The starting design was a nanobody (VHH) directed at a bacterial DUF433 domain-containing protein, which it met mainly through CDR1 and CDR3.

Target sequence: MKYVHPRYPRITIDPDVCTGKPCIRGIRFPVTSLLAYLSSGMTYEALLTEFPFLEREDILEALSFSSEMLHENFFRFKKQLNNEVFA

Starting nanobody: QVQLVESGGSLVQPGGSLRLSCAASGRTFGLYSMGWFRQAPGKEREFVAAISGNGSSTNYADSAKGRFTLSRDNTKNTVYLQMNSLKPDDTAVYYCAAAPFDADLEDERDYFYWGQGTQVTVSS

In silico complex, binder last:
């Protein structure tokens, strides 16, 4: 089943696309790939040239989505640590 | 934007070894995970092996585990598939392919660029 995050309409999650990793607009291009390219030092312009199906707004929204997910995972990880200590 | 050319396919006897090469052109080779797929006559194309862009992880189909080794040399823009203990069932056209880093490495639909293939034949 396809899922579009309500706050991030450019981010799609579909079990049939890249094993359900968050991807850009249903394209077989995961958000994690975009992050890896940016972290390697690619500029937005270089990234858009290499992957012409991308738009600048995709990059910005993927970064915002990733920030949100990292924030949520921090609270989930914190809960898991508390459960392990008391179990 | 990468162009891929496979080489090294030949006729070998069962139990033999063969090394396939995939030479990539273009300045962006290191941006891609690389995979090998194969297609035997009358069968669908199937995943063989894949290696991440930085070489940090590899993934093998069950039929390849323990017999095939995938490696990459980013200074030569080349990936290698070392195939040992070859069996008649390994007879196929072998294709090199490139996908974005961290794509689903086993799904051929995630691969953007494909070579033309190299024939491997295992028979006595």
């Amino acid at each position: 089943m396809k899922y579009v995050h309500p706050r991030y309409p450019r981010i799609t999650i579909d079990p049939d696309v890249c094993t359900g990793k968050p991807c850009i607009r249903g394209i077989r291009f995961p958000v994690t790939s975009l992050l890896a390219y940016l972290s390697s030092g690619m500029t937005y312009e270089a990234l858009l040239t290499e992957f012409p199906f991308l738009e600048r707004e995709d990059i910005l929204e993927a970064l915002s989505f990733s920030s949100e997910m990292l924030h949520e995972n921090f609270f989930r990880f914190k809960k898991q640590l508390n459960n392990e200590v008391f179990a | 934007q990468v162009q891929l050319v496979e080489s090294g396919g030949s006729l070998v006897q069962p139990g033999g070894s063969l090394r396939l090469s995939c030479a990539a052109s273009g300045r962006t080779f290191g941006l891609y995970s690389m995979g090998w797929f194969r297609q035997a006559p009358g069968k669908e194309r199937e995943f063989v092996a894949a290696i991440s862009g930085n070489g940090s992880s590899t993934n093998y189909a069950d039929s390849a585990k323990g017999r095939f080794t995938l490696s990459r040399d980013n200074t030569k823009n080349t990936v290698y598939l070392q195939m040992n203990s070859l069996k008649p069932d390994d007879t196929a056209v072998y294709y090199c392919a490139a996908a974005p880093f961290d794509a689903d490495l086993e799904d051929e639909r995630d691969y953007f660029y494909w070579g033309q293939g190299t024939q491997v034949t295992v028979s006595s």

Numbering runs sequentially along each chain, not by an antibody scheme. In CDR1, T28 and Y32 hydrogen-bonded to target E50, as did the backbone of framework Q1, while L31 lay against target Y37 and M42. CDR3 set P100, F101 and F112 against a largely aromatic surface (target F29, A36, F51 and F53) and gathered D107, R109 and D110 around target R28.

Every structure and every effect on binding here was computed, and none was measured. Each trial made replacements in the nanobody and was compared with the template, meaning the best design up to that point.

## Trial 1

Predicted binding deteriorated after T28I/F112T. T28 had hydrogen-bonded to target E50, and F112 had packed against target F29, F51 and F53. Isoleucine has no hydroxyl and threonine no ring, so either loss could have mattered, but the variant could not be placed with confidence.

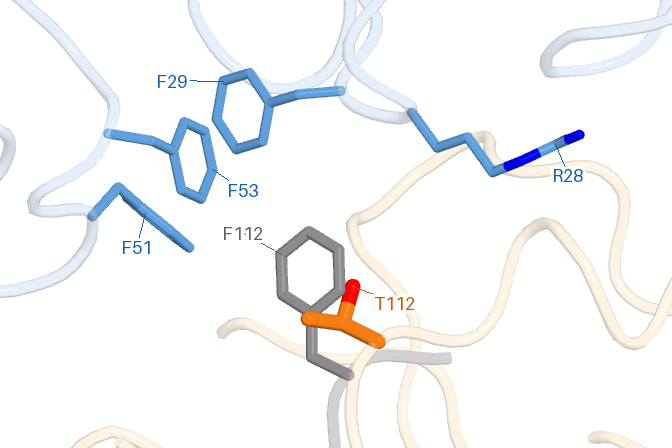
F112T near target R28, F29, F51 and F53, with the old side chain gray, the new one orange and target residues blue. Here and below, any dashes link polar atoms that lie close in one sampled model; only those that persist from model to model count as bonds in the text.

## Trial 2

It would seem that S56G/A103E left predicted affinity lower. S56 in CDR2 had no steady contact, and A103 only grazed target P30 and S33. With no reliable pose for the variant, the contacts offered no explanation.

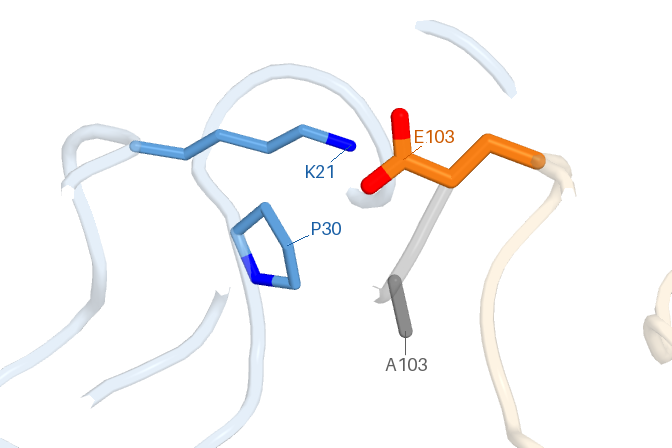
A103E near target K21 and P30, with the variant laid onto the earlier pose.

## Trial 3

Computed against the template, L31R/F112W was flat for binding. R31 kept the backbone hydrogen bond to target Y37 and the packing on M42, but no longer packed on Y37. W112 covered the same three target phenylalanines as before, suggesting room for a larger ring. Nanobody Q1 lost its bond to target E50.

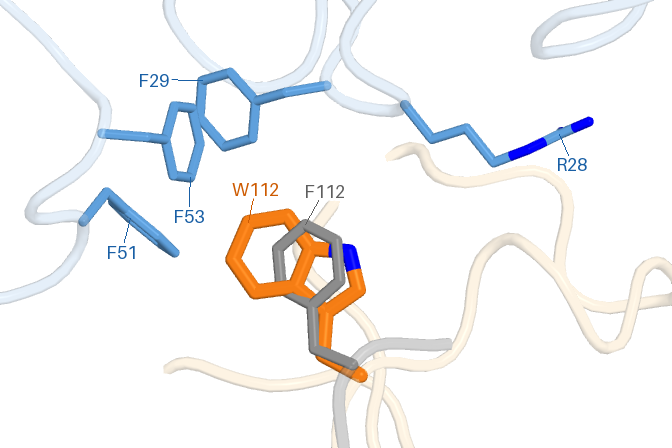
F112W beside target R28, F29, F51 and F53.

## Trial 4

Modelled binding weakened after T28S/R109K, and the pose became uncertain. Serine keeps the hydroxyl that bonded to target E50 but lacks threonine's methyl. Lysine keeps the charge but lacks the flat guanidinium, which may have let R109 pack on target R28 despite their like charges.

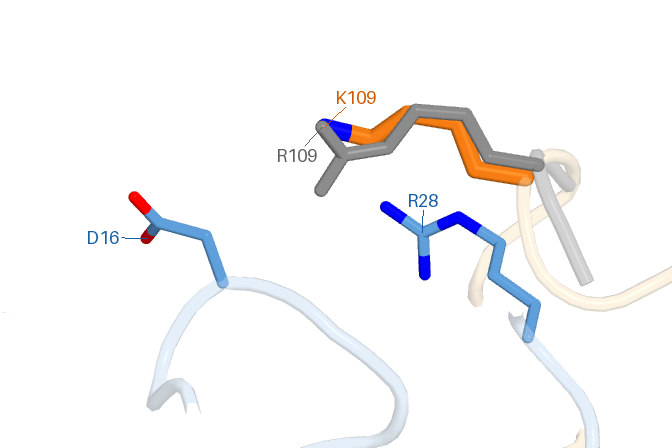
R109K near target D16 and R28.

## Trial 5

R109S/D110E appeared to leave predicted affinity far lower. Both original residues had packed on target R28, and D110 had formed a salt bridge with it. No dependable pose emerged, so keeping a negative charge at 110 was not enough in this pairing.

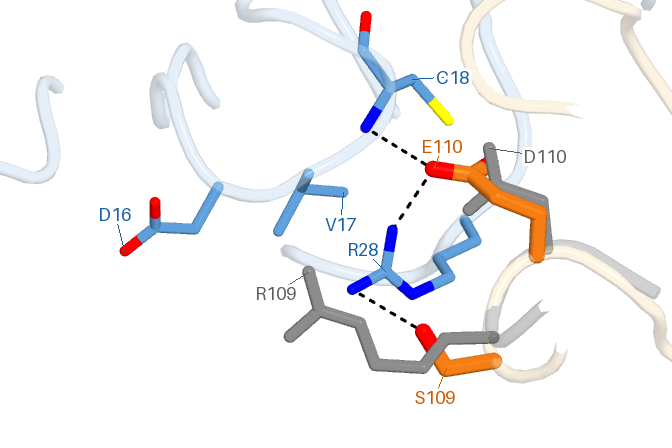
D110E and R109S near target D16, V17, C18 and R28.

## Trial 6

The computed outcome of F101N/D107L/F112T was strongly negative for binding, with no settled pose. F101 had packed on target A36, F112 on the target's phenylalanines, and D107 had paired with target R28. Removing two rings and a salt bridge together probably cost too much of CDR3's hold.

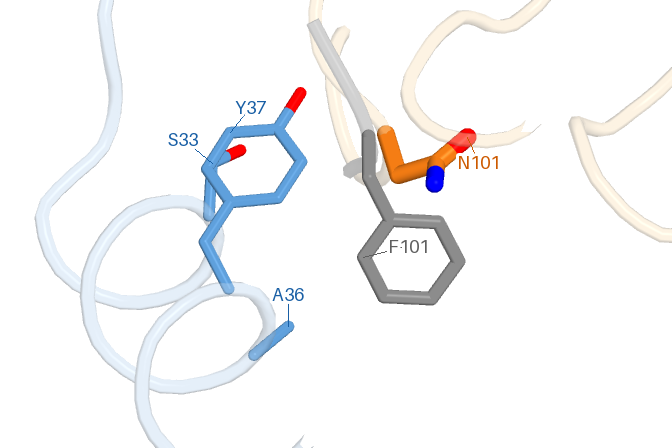
F101N near target S33, A36 and Y37.

## Trial 7

Predicted binding remained comparable after L31S/F112L. S31 lost target M42 but kept its packing and backbone bond to Y37, a bond that needs no particular side chain. L112 touched only target F51, so covering all three phenylalanines seemed dispensable.

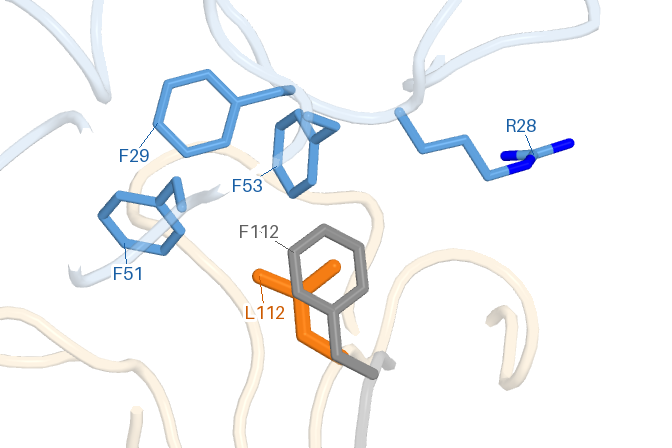
F112L beside target R28, F29, F51 and F53.

## Trial 8

It would seem that F101I/F112H left predicted affinity higher, and this became the template. I101 kept the contacts of F101, adding packing on target Y37 and a backbone hydrogen bond to S33. H112 gave up target F29 and F51, retained F53, and hydrogen-bonded to the backbone of target R28. A polar ring plausibly suits this edge of the aromatic patch, though neither replacement was tested alone.

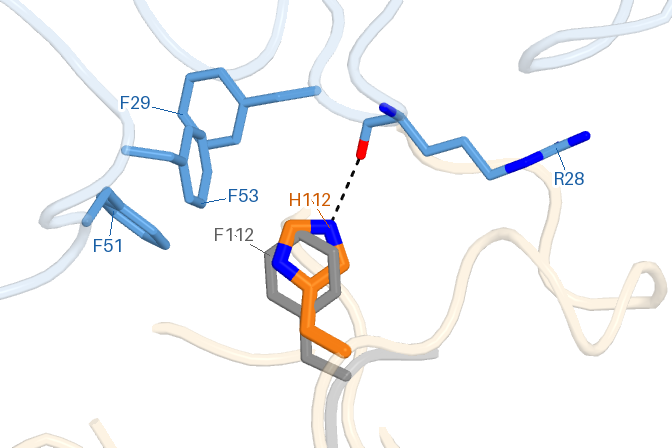
F112H beside target R28, F29, F51 and F53.

## Trial 9

Against the new template, T28R/D110E was computed as strongly negative for binding. T28 had bonded to target E50, while D110 had packed on target C18 and paired with R28. Both replacements offered complementary charges, yet no confident pose resulted, perhaps because both side chains were longer.

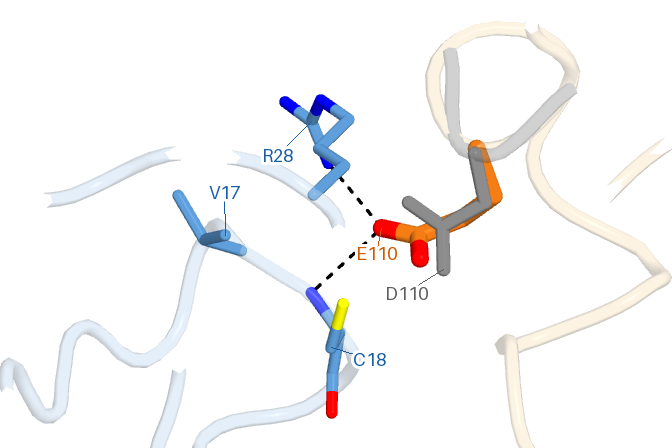
D110E near target V17, C18 and R28.

## Trial 10

Modelled binding deteriorated after I101F/R109G. F101 kept both backbone bonds but lost the packing on target A36. G109 traded packing on target R28 for a backbone bond to it, and nanobody D104 came off target T19. Relieving the like-charge pairing brought no net benefit here.

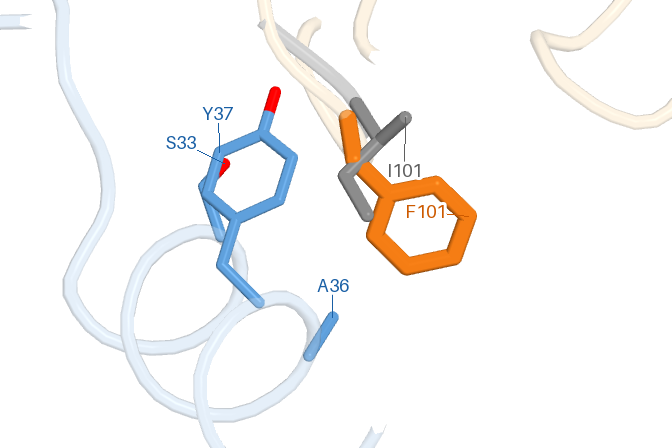
I101F beside target S33, A36 and Y37.

## Trial 11

R109D/D110Q appeared to leave predicted affinity much lower, and the binder had no trustworthy placement. An acid at 109 looks a natural partner for target R28, but the pair removed both the arginine's packing and the existing salt bridge from 110.

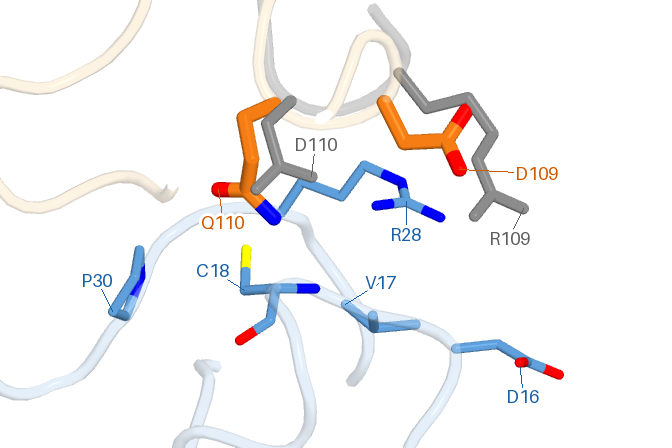
R109D and D110Q near target D16, V17, C18, R28 and P30, with the variant laid onto the earlier pose.

## Trial 12

The computed outcome of S52T/D102E was positive for binding, and both replacements were carried forward. Position 52 in CDR2 made no steady contact before or after. E102 kept the backbone bond to target K21 and extended its packing from T32 to S33, though nanobody D104 lost its packing on target T19. The extra methylene may have helped, but an indirect effect of T52 could not be excluded.

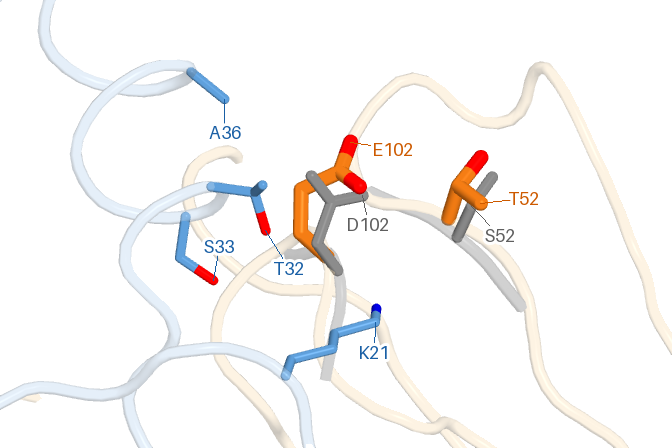
D102E and S52T, shown with target K21, T32, S33 and A36.

## Trial 13

Predicted binding fell after L31F/A103Q/D107Q. F31 reproduced the leucine's contacts, and Q103 remained marginal. Q107 exchanged the salt bridge with target R28 for packing on T19. Nanobody P100 and I101 gained contacts, but Q1 lost its bond to target E50, Y32 its packing there, and I101 its bond to target S33. These losses may have outweighed the gains.

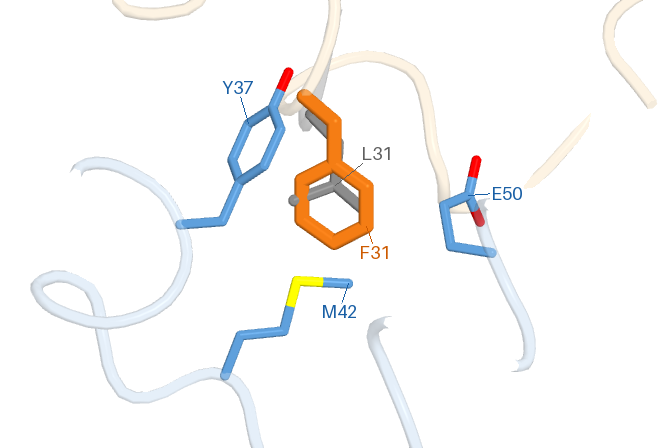
L31F beside target Y37, M42 and E50.

## Trial 14

It would seem that L31M/Y32S left predicted affinity far lower, without a reliable pose. Y32 had hydrogen-bonded to target E50 and packed on E50 and F51, a reach serine cannot match. Since position 31 had tolerated quite different residues, the tyrosine was the likelier loss.

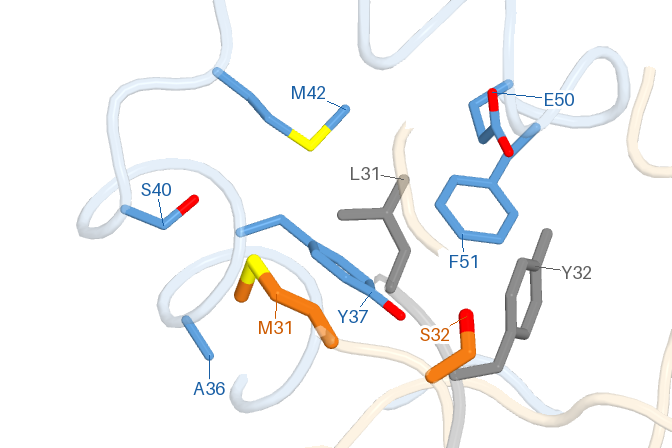
L31M and Y32S near target A36, Y37, S40, M42, E50 and F51.

## Trial 15

Computed against the template, Y32R/D104Y was strongly negative for binding, and the pose was again uncertain. Arginine could in principle pair with target E50, but it offers F51 no aromatic ring. The bulky tyrosine at 104 also replaced an aspartate that, in this template, hydrogen-bonded to target T19.

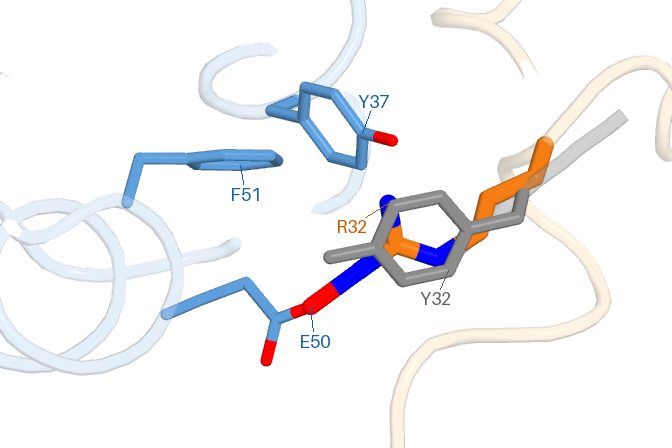
Y32R near target Y37, E50 and F51.

## Trial 16

Modelled binding deteriorated sharply after P100F/D107I. F100 added target Y37, F51 and F53 to the proline's contact with F29, but nanobody H112 lost F53. I107 gave up the salt bridge with target R28 and merely brushed T19. The wider aromatic contact may not have repaid the lost charge pair and proline's restraint on the loop.

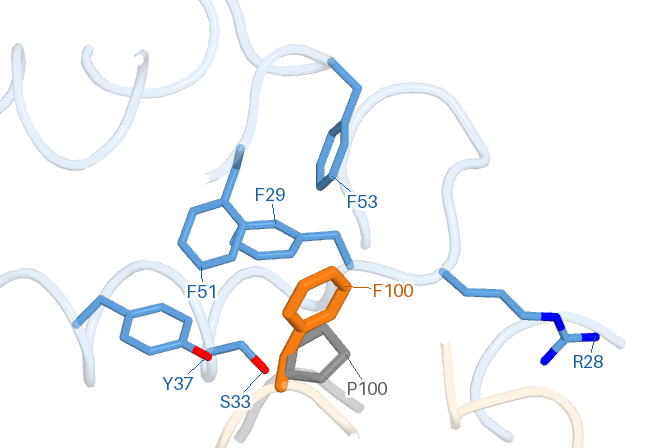
P100F among target R28, F29, S33, Y37, F51 and F53.

## Trial 17

I101F/E102D/H112F, which restored the starting CDR3, appeared to leave predicted affinity much lower. F101 lost the backbone bond to target S33 and the packing on Y37, and F112 exchanged the bond to the target R28 backbone for broader packing. D102 actually gained polar contacts, including a salt bridge with target K21, so the contacts did not fully explain the drop. Because T52 stayed, the result pointed to the three CDR3 positions as a group.

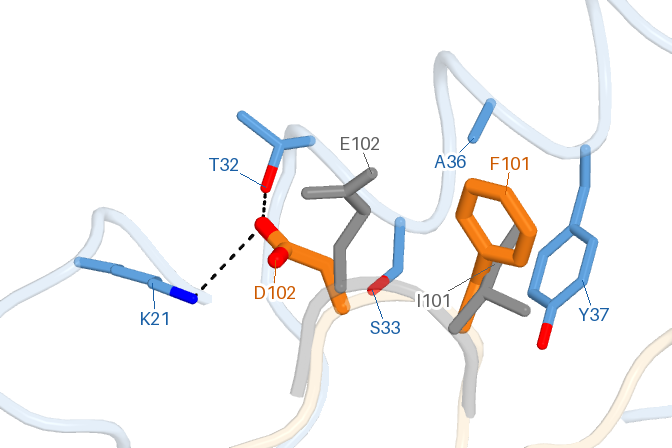
E102D and I101F beside target K21, T32, S33, A36 and Y37.

## Trial 18

The computed outcome of G53A/N54D/D110N was positive for binding, making this the template. The two CDR2 positions had no steady contact before or after. N110 replaced the salt bridge to target R28 with a hydrogen bond and no longer packed on C18. Asparagine keeps aspartate's length, unlike the glutamate and glutamine tried earlier, so reach may matter more than charge, although CDR2 may have contributed indirectly.

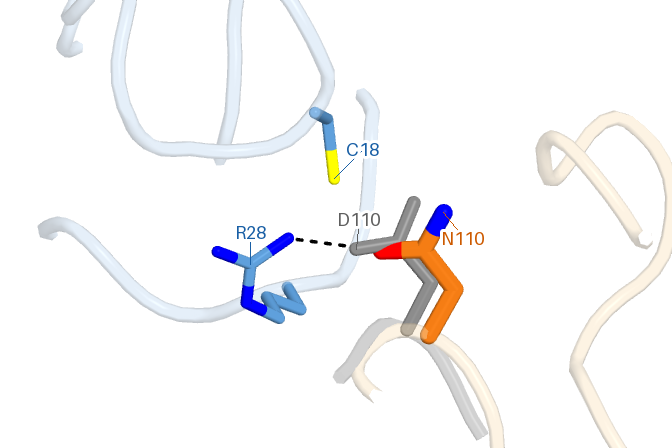
D110N beside target C18 and R28.

## Trial 19

Predicted binding dropped steeply after T28R/R109Q. Locally both looked reasonable: nanobody R28 formed a salt bridge with target E50, and Q109 packed on and hydrogen-bonded to target R28. However, nanobody Q1 lost its contacts with target T49, E50 and P52, possibly because the long arginine disturbed that corner.

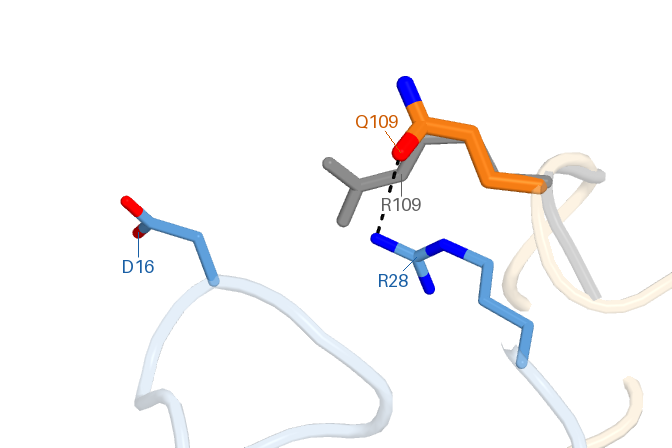
R109Q beside target D16 and R28.

## The final design

The best design came from trial 18 and carried S52T/G53A/N54D/F101I/D102E/D110N/F112H. It was predicted to bind far better than the start, with moderate confidence in the modelled interface.

Final nanobody: QVQLVESGGSLVQPGGSLRLSCAASGRTFGLYSMGWFRQAPGKEREFVAAITADGSSTNYADSAKGRFTLSRDNTKNTVYLQMNSLKPDDTAVYYCAAAPIEADLEDERNYHYWGQGTQVTVSS

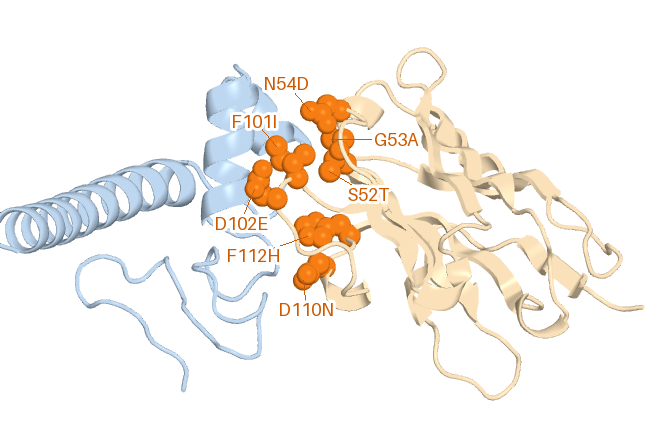
The final complex, with the target pale blue, the nanobody pale orange and side chains that differ from the start as orange spheres.

## What this target wants

The predictions favor a binder that holds target E50 with the hydroxyls of T28 and Y32, with the tyrosine ring on target F51 and Q1 alongside. Position 31 bonds to target Y37 through its backbone and seems permissive. In CDR3, they favor proline at 100 against target F29 and Y37, a branched aliphatic at 101 on target A36 and Y37, glutamate at 102 over target T32 and S33, and histidine at 112 between target F53 and the R28 backbone.

Around target R28, they favor a short polar residue at 110 and keeping R109 despite its charge. Every variant that replaced D107 also fared worse, although its salt bridge was absent from the final interface. The predictions argue against longer side chains at 28 or 110, losing the ring at 32, threonine at 112, and adding bulk or opposite charges simply to make more contacts. All replacements came in groups, so these preferences remain inferences.